A tryptophan set in a strand, together with a helical tyrosine and several polar loops, marked the site examined on the target, the PARP catalytic domain-containing protein from Rhizophagus. Variants of a 77-residue minibinder were ranked against it. All structures and binding changes were computed, not measured in the laboratory.

Target sequence: MATLTYLKSTDTEYTSISTQFMSGLSHARIHSIIKIDMPSDIANRHETFKSSQAALRLYHGTKHCCDITKISDFSKLCQNSGCGVCGIIRYGPRLSNGYVWFGPCSSISDGYTGARPVGIMDPSIQVLRAIFVMDVVSATGSHGAYIVPNGEAALPRFLIIYSY

Starting binder sequence: GLAEALEKGLDYIMKALEEGKFDKEKYKSEEVAEEDIEEGLEEIEENKNMSKDELIDLLVKKQPQILYILAGAAASQ

The predicted pose of the binder on its target:
Amino acid sequence: MATLTYLKSTDTEYTSISTQFMSGLSHARIHSIIKIDMPSDIANRHETFKSSQAALRLYHGTKHCCDITKISDFSKLCQNSGCGVCGIIRYGPRLSNGYVWFGPCSSISDGYTGARPVGIMDPSIQVLRAIFVMDVVSATGSHGAYIVPNGEAALPRFLIIYSY
Amino acid sequence: GLAEALEKGLDYIMKALEEGKFDKEKYKSEEVAEEDIEEGLEEIEENKNMSKDELIDLLVKKQPQILYILAGAAASQ
């Protein structure tokens, strides 16, 4: 099971991640930054795939189907197959039409999120967005988009929950 | 690489639209809803006179989820 750790705003990792994220989305408000420690079997498959290759740290935006403010640990993940947030934490990155997609800056990957959770129509509910920070090897890029054809090439490291 | 795949996928999609043969159901997924496909296709139609490079840049900014389909279509060709 993945381990989720909410970073404090005084943590060096929080400052580093938030500064880079805000450079692409200066008007965003960060709700939380969650450090993700994926299970050792998933992390080991990534390390085997990586071998001696250099990794890029890239963003991956995705949709969600649940109240992502309630994800305090692995047991709180929803079971909806349409939730990219919970699915990636459970199983690692997933292919969409043959690839996993990444942006080098937060503004690009923000476009892959949704304005509201799938299936929630109540306009009074705060609309939060989610972007993963992942370590990615073997990515090929063009036009500000990067892809890999294999989910083992990418390892989730952080989840940023934010709004405008 | 990816640039060639995106151009090839764009060519395929534009031809399929011209012939009335684009199958939206083939490309729906957890990350790409039908609405994302419809919006992306409309953007392609409205800007079909742009160069492919310029159109892909526009799609990255305005309709990024269509890029999943461009690459997928290229791979199936």
């Amino acid at each position: 099971m993945a381990t989720l750790t909410y970073l404090k705003s005084t943590d060096t990792e929080y400052t580093s991640i938030s500064t880079q994220f805000m450079s692409g989305l200066s008007h965003a408000r960060i709700h939380s930054i969650i450090k993700i420690d994926m299970p050792s079997d998933i992390a080991n498959r990534h390390e085997t795939f990586k071998s001696s290759q250099a990794a890029l740290r890239l963003y991956h935006g995705t949709k969600h189907c649940c109240d992502i403010t309630k994800i305090s640990d692995f047991s709180k993940l929803c079971q909806n197959s349409g939730c990219g947030v919970c699915g990636i934490i459970r199983y690692g990155p997933r292919l969409s039409n043959g690839y996993v997609w990444f942006g080098p800056c937060s503004s690009i990957s923000d476009g892959y999120t949704g304005a509201r959770p799938v299936g929630i129509m109540d306009p009074s509910i705060q609309v939060l967005r989610a972007i993963f920070v992942m370590d990615v090897v073997s990515a090929t890029g063009s036009h500000g988009a990067y892809i890999v054809p294999n989910g083992e090439a990418a390892l989730p490291r952080f989840l940023i929950i934010y709004s405008y | 690489g990816l640039a060639e795949a995106l151009e090839k996928g764009l060519d395929y999609i534009m031809k399929a639209l011209e012939e009335g043969k684009f199958d939206k159901e083939k490309y729906k997924s957890e990350e790409v809803a039908e609405e994302d496909i419809e919006e992306g296709l409309e953007e392609i139609e409205e800007n079909k006179n742009m160069s492919k490079d310029e159109l892909i840049d526009l799609l990255v900014k305005k309709q990024p989820q269509i890029l999943y389909i461009l690459a997928g279509a290229a791979a199936s060709q």

Each step introduced one or more mutations into the parent sequence, the best binder up to that point, and was compared with it.

Under Ser29Asp, in step 1, predicted binding was far better, and the mutation was kept. The starting binder could not be placed reliably on the target, so there were no earlier contacts to compare. The new aspartate, in a binder loop, lay against target Ser96 and hydrogen-bonded to it, suggesting that a carboxylate paired with this serine helped anchor the loop.

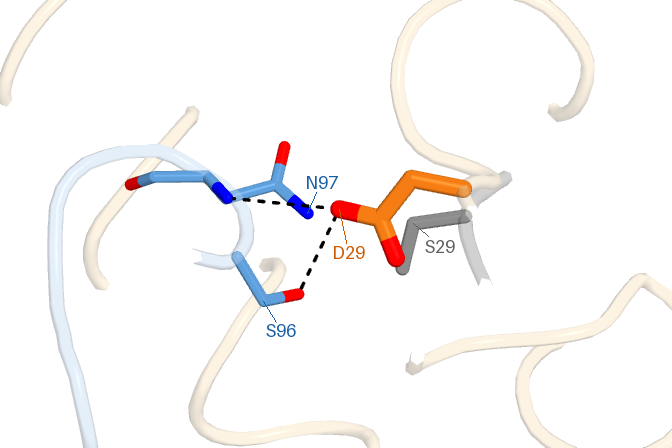
Ser29Asp with target Ser96 and Asn97, showing the old side chain in gray, the new one in orange and target residues in blue. Throughout, dashed lines are the polar contacts of just the one model drawn; the text follows the consensus of the predictions, so the two can differ.

In step 2, the predicted effect of Pro64Tyr was a large reduction in binding, and proline was retained. In binder helix 4, the proline had rested on target Gly111 and Tyr112 and made a backbone hydrogen bond to the latter. The replacement only grazed Tyr112, perhaps because its ring was too large for such a close approach.

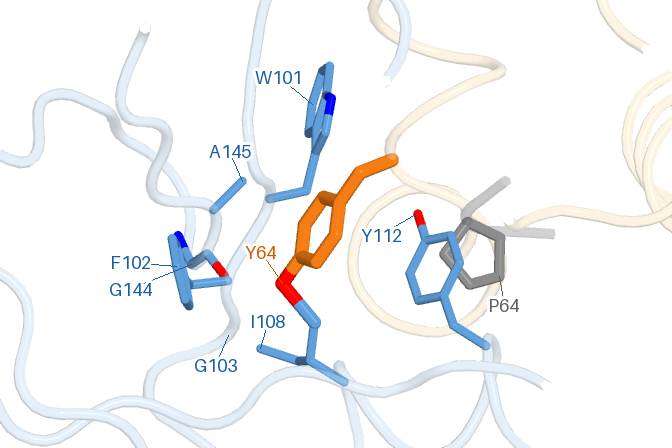
Pro64Tyr with target residues including Trp101, Ile108 and Tyr112.

In step 3, Asp36Glu appeared to boost modelled binding and was carried forward. Both acids formed a salt bridge from binder helix 2 to target Lys63. With the longer one, binder Glu31 gained a backbone hydrogen bond to that lysine and binder Tyr27 met target Asn97, while some contacts with target Ile108 and Tyr112 lapsed. The benefit may have come from this rearrangement.

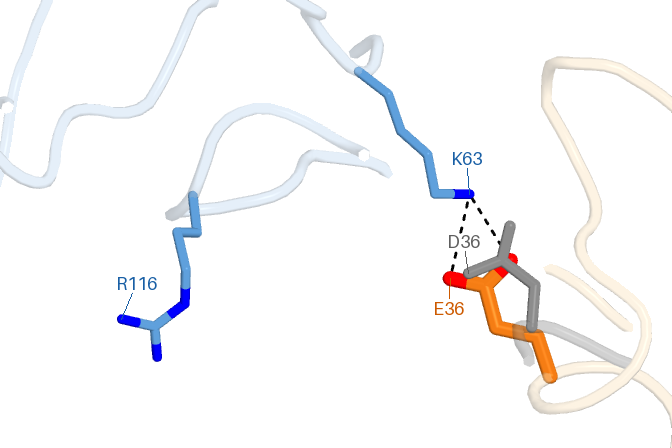
Asp36Glu with target Lys63 and Arg116.

The prediction for Tyr68Pro, in step 4, was a gain in binding, and it entered the parent sequence. The helix 4 tyrosine had contacted target Ser96, Trp101 and Tyr112. Proline kept all three and added Asn97, while binder Leu2 reached target Trp101 and binder Val60 reached target Ile108 and His143. A compact nonpolar ring probably let the surrounding surfaces settle closer together.

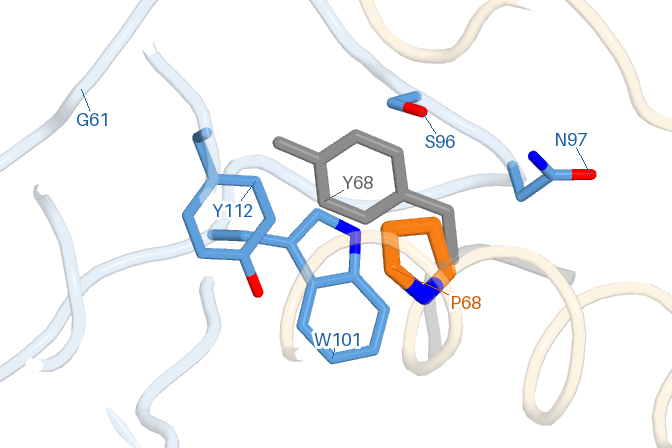
Tyr68Pro with target Gly61, Ser96, Asn97, Trp101 and Tyr112.

With Ile69His in place at step 5, the binder was expected to bind far worse, and the mutation was dropped. Either residue at this helix 4 position only brushed target Asn97, so direct contacts did not explain the result. The cost may have been indirect, since binder Tyr27 lost its backbone hydrogen bond to Asn97, and binder Asp29 and Glu31 no longer lay against target Ser96.

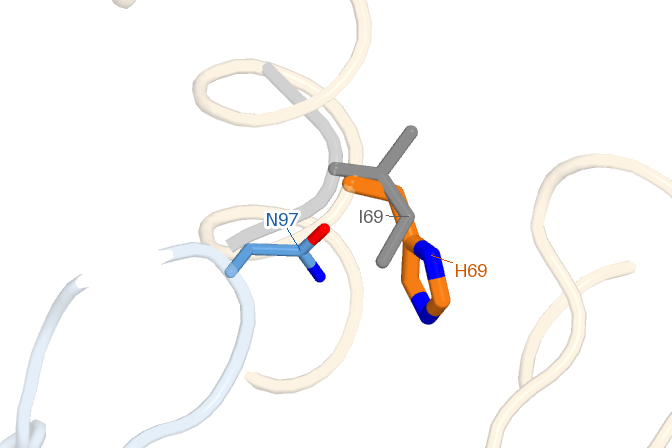
Ile69His with target Asn97.

In step 6, Asp53Glu in binder helix 3 had a neutral influence on computed binding and was not adopted. Aspartate had hydrogen-bonded to target His143, which glutamate scarcely met. Either that bond contributed little, or a new contact between binder Pro64 and target Ile108 offset its loss.

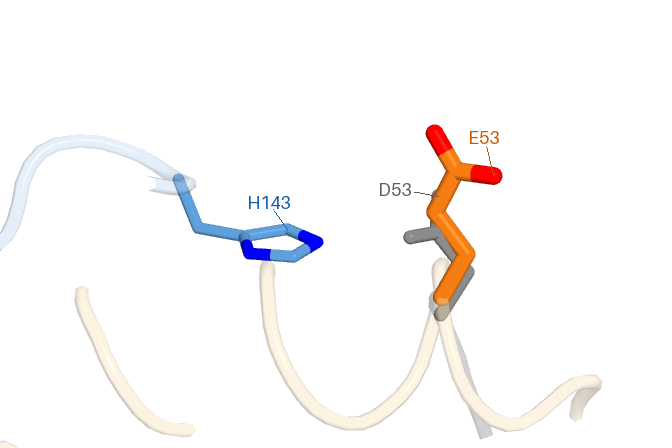
Asp53Glu with target His143.

Under Pro68Gln, in step 7, predicted binding was worse, and proline stayed. Glutamine still contacted target Trp101 and Tyr112 and formed a hydrogen bond to Ser96, but gave up Asn97. Binder Leu2 also left Trp101, and binder Pro64 lost its backbone bond to Tyr112. The new polar bond apparently did not repay the disturbance around it.

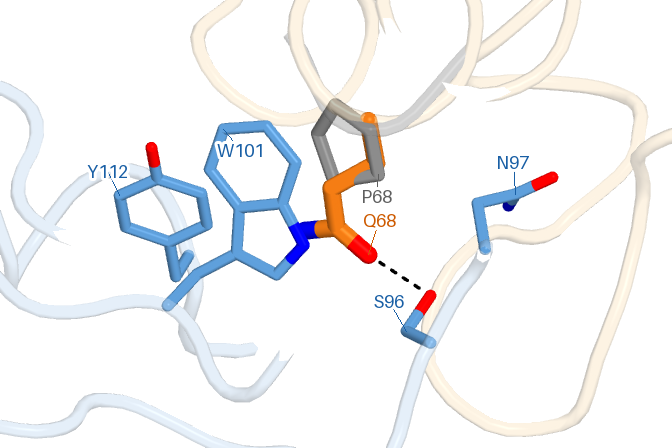
Pro68Gln with target Ser96, Asn97, Trp101 and Tyr112.

The effect of the reversion Asp29Ser, in step 8, was a large reduction in modelled binding, so aspartate remained. Serine lost both the hydrogen bond and the packing with target Ser96 and made only marginal contact with target Arg116. Nearby, binder Tyr27 and Glu31 also lost contacts, supporting the view that Asp29 positioned the whole loop.

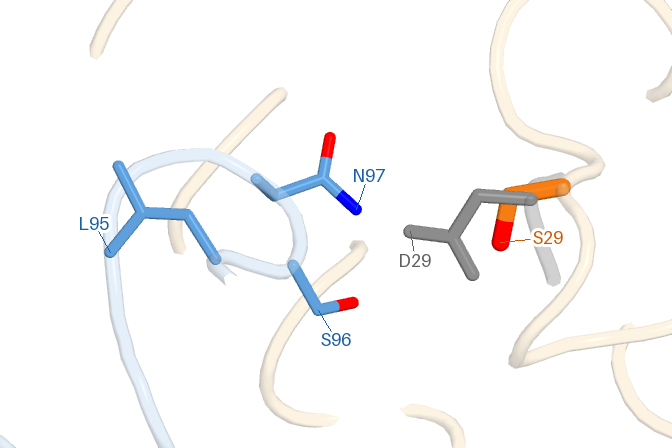
Asp29Ser with target Leu95, Ser96 and Asn97.

In step 9, the reversion Glu36Asp appeared neutral for predicted binding, and the parent sequence kept glutamate. The salt bridge to target Lys63 survived, although binder Glu31 lost its backbone bond to that lysine and its packing against target Arg94. The advantage of glutamate in step 3 may therefore have depended on the rest of the sequence, which now included Pro68.

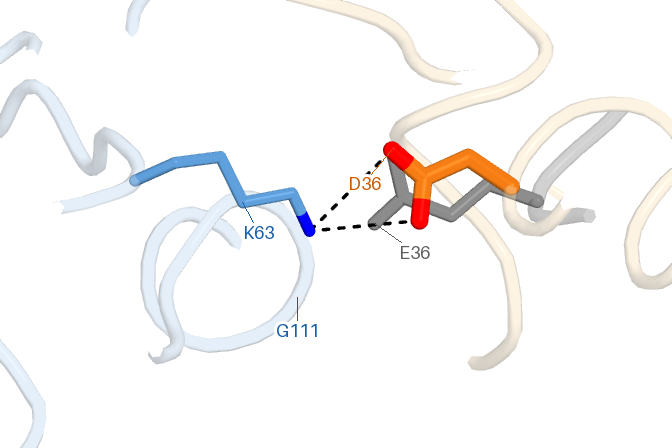
Glu36Asp with target Lys63 and Gly111.

The prediction for Asp29Ser + Asp53Glu + Leu58Lys, in step 10, was a large loss of binding, and the set was discarded. Binder position 29 lost its hold on target Ser96, and position 53 its hydrogen bond to target His143. Position 58, in helix 3, had no lasting target contact as leucine or lysine. Given steps 6 and 8, Asp29Ser was probably sufficient to explain the loss, while the effect of Leu58Lys remained unknown.

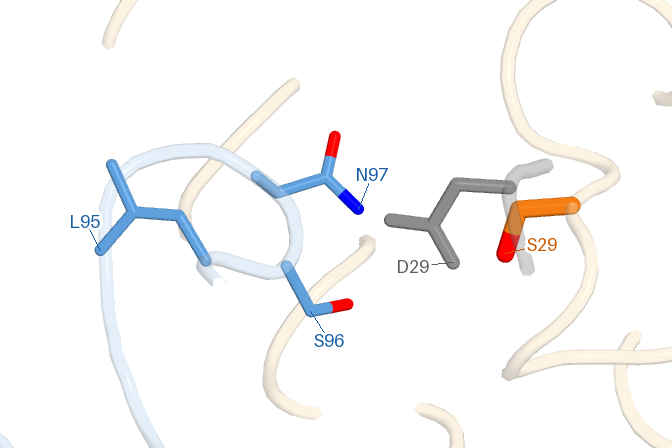
Asp29Ser, one of the three mutations, with target Leu95, Ser96 and Asn97.

With Leu2Val + Ile56Leu + Ala71Leu in place at step 11, expected binding was far weaker, and none was kept. In binder helix 1, Val2 retained target Ser142 and Ile147 and gained Thr140, but lost Trp101 and Gly141. Binder position 56, in helix 3, stayed against target His143. In helix 4, Leu71 added target Ile147 to the alanine's contacts with Tyr99 and Trp101. Shorter reach at position 2 or crowding at 71 could have been responsible, but neither was isolated.

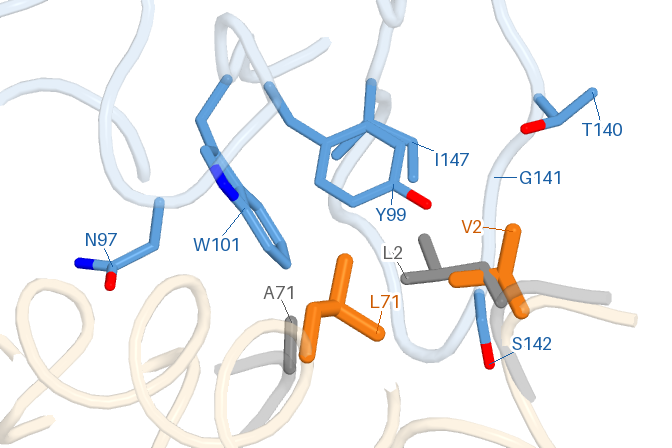
Leu2Val + Ala71Leu with target residues including Tyr99, Trp101, Thr140, Ser142 and Ile147.

In step 12, Ala5Ile + Glu31Asp + Ala33Asp favored predicted binding, and all three joined the parent sequence. In binder helix 1, Ile5 just reached target Tyr99, where alanine had made no stable contact. In the binder loop, Asp31 kept the salt bridge to target Arg94, the backbone bond to Lys63 and the contact with Ser96, but gave up a hydrogen bond to Thr62 and packing against Arg94. Loop position 33 had no consistent partner before or after, while binder Glu30 regained contact with target Gly82. These contacts did not clearly explain the gain, and no single mutation could be credited.

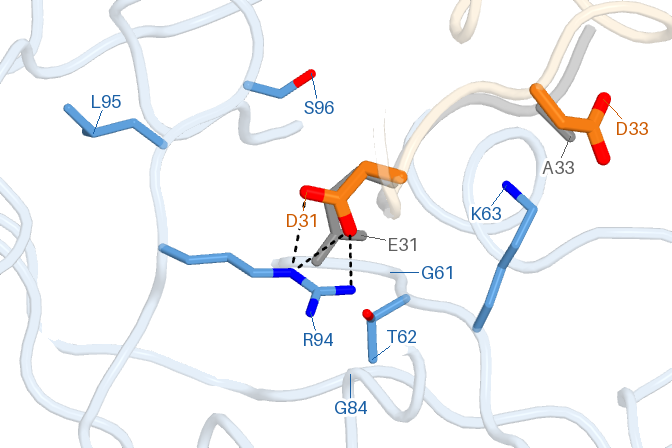
Glu31Asp + Ala33Asp with target residues including Thr62, Lys63, Arg94 and Ser96.

Under Pro64Thr, in step 13, computed binding was far worse, and the parent sequence stood. Threonine preserved the backbone hydrogen bond to target Tyr112 but not the proline's packing against Gly111 and Tyr112. Together with step 2, this suggested that the fit of the proline ring mattered and that the backbone bond alone was insufficient.

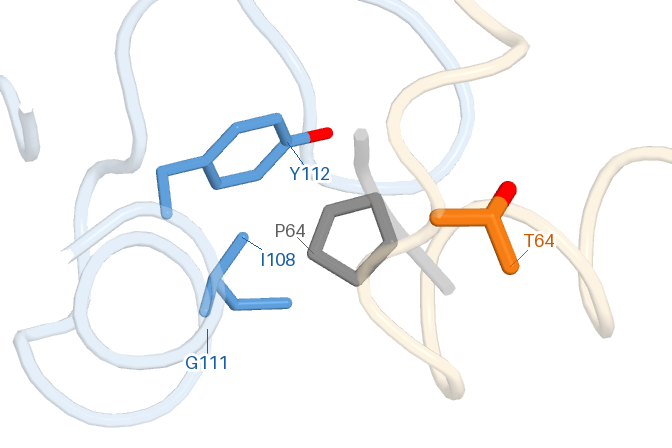
Pro64Thr with target Ile108, Gly111 and Tyr112.

In step 14, the effect of Leu2Pro + Ala3Leu + Asp29Glu was a large reduction in predicted binding, and the set was rejected. Binder Pro2 gained target Thr140 but lost Trp101, Ser142 and Ala145. Its helix 1 neighbor at position 3 only skimmed target Ser142 and His143 in either form. Binder Glu29 still touched target Ser96, but its hydrogen bond moved to the backbone of Asn97. Both the lost leucine packing and the longer acid were plausible causes, and they could not be separated.

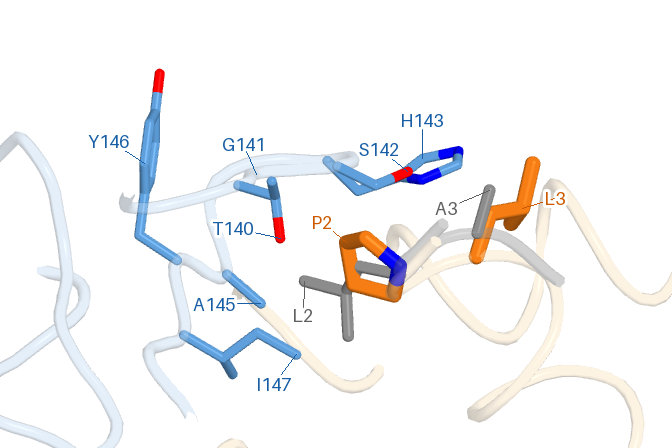
Leu2Pro + Ala3Leu with target residues including Thr140, Gly141, Ser142, His143 and Ile147.

In step 15, Leu6Met appeared neutral for modelled binding and was not carried forward. The helix 1 leucine had made slight contact with target Trp101, whereas methionine lay against target Ser142. This position seemed to tolerate either hydrophobic side chain.

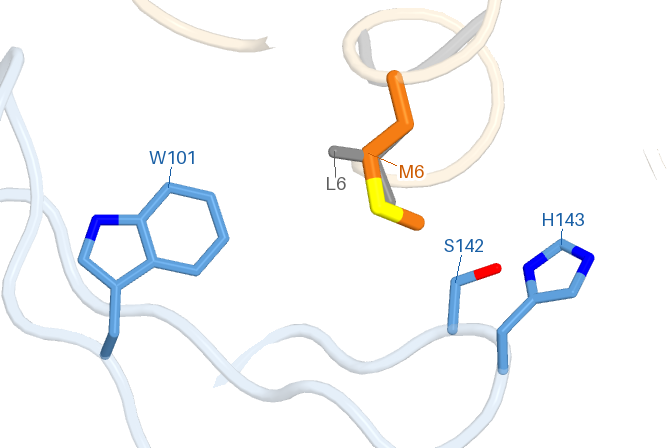
Leu6Met with target Trp101, Ser142 and His143.

The prediction for Gly72Asn, in step 16, was a loss of binding, so glycine was kept. The helix 4 glycine had hardly reached target Asn97, while asparagine pressed against it and formed a hydrogen bond. However, binder Tyr27 lost its own backbone bond to Asn97, and binder Leu2 and Asp29 lost packing with target Trp101 and Ser96, respectively. The added side chain may have displaced more useful interactions than it supplied.

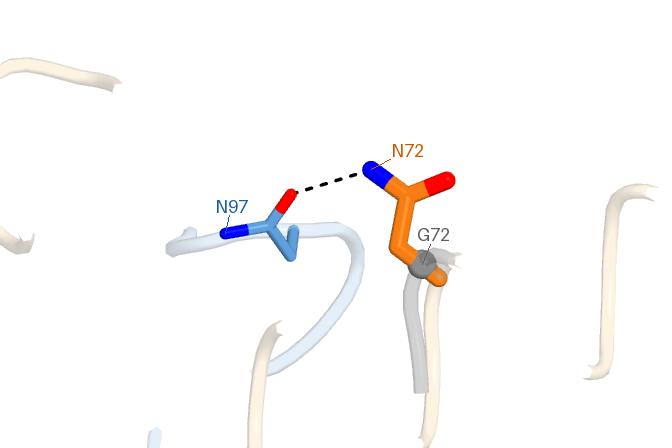
Gly72Asn with target Asn97.

With Pro68Asp in place at step 17, the binder was predicted to bind far worse, and proline again stayed. Aspartate hydrogen-bonded to target Ser96 and Tyr112 and kept the proline's contacts with Trp101 and Tyr112, but binder Val60 parted from target His143 and Gly144. As with glutamine, extra hydrogen bonding brought no net benefit, and partly burying a charge beside two aromatic rings probably added a penalty.

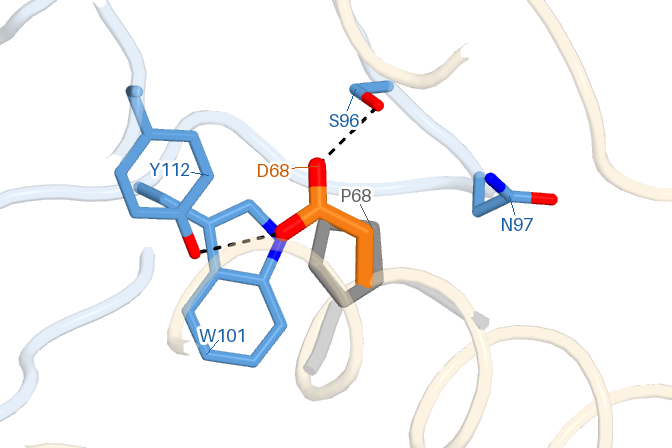
Pro68Asp with target Ser96, Asn97, Trp101 and Tyr112.

The best design overall came from step 12 and carried Ala5Ile + Ser29Asp + Glu31Asp + Ala33Asp + Asp36Glu + Tyr68Pro. It was predicted to bind far better than the starting sequence, and its interface was modelled with confidence.

Best binder sequence: GLAEILEKGLDYIMKALEEGKFDKEKYKDEDVDEEEIEEGLEEIEENKNMSKDELIDLLVKKQPQILPILAGAAASQ

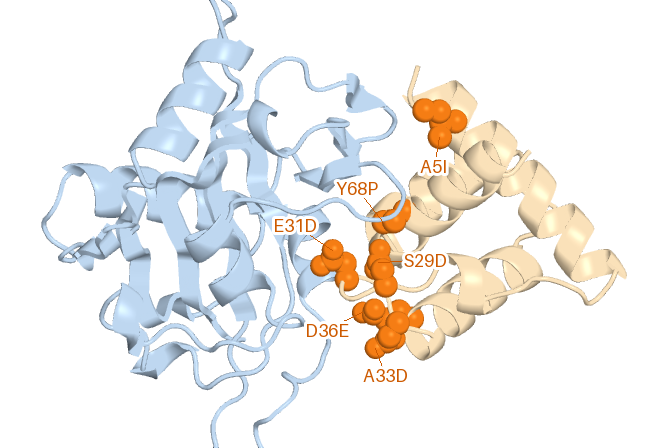
The whole final complex, with the target in pale blue, the binder in pale orange and side chains that differ from the start as orange spheres.

The predictions favored a binder that met the target's polar loops with acidic side chains. The clearest preference was for aspartate at binder position 29, facing target Ser96. Acids at binder positions 31 and 36 paired with target Arg94 and Lys63, respectively, and either chain length formed these salt bridges. Against the target's aromatic surface, the predictions favored compact nonpolar residues, above all binder Pro64 on Gly111 and Tyr112 and binder Pro68 on Trp101 and Tyr112. Binder Leu2, Leu67 and Ala71 completed the packing around target Trp101, and binder Ile56 and Val60 covered target His143, although none of these five was tested alone.

The predictions disfavored serine at binder position 29, tyrosine or threonine at 64, bulky or polar replacements for proline at 68, histidine at 69 and asparagine at 72. New hydrogen bonds from helix 4 did not improve predicted binding when they came at the expense of the acidic loop's contacts or the nonpolar packing.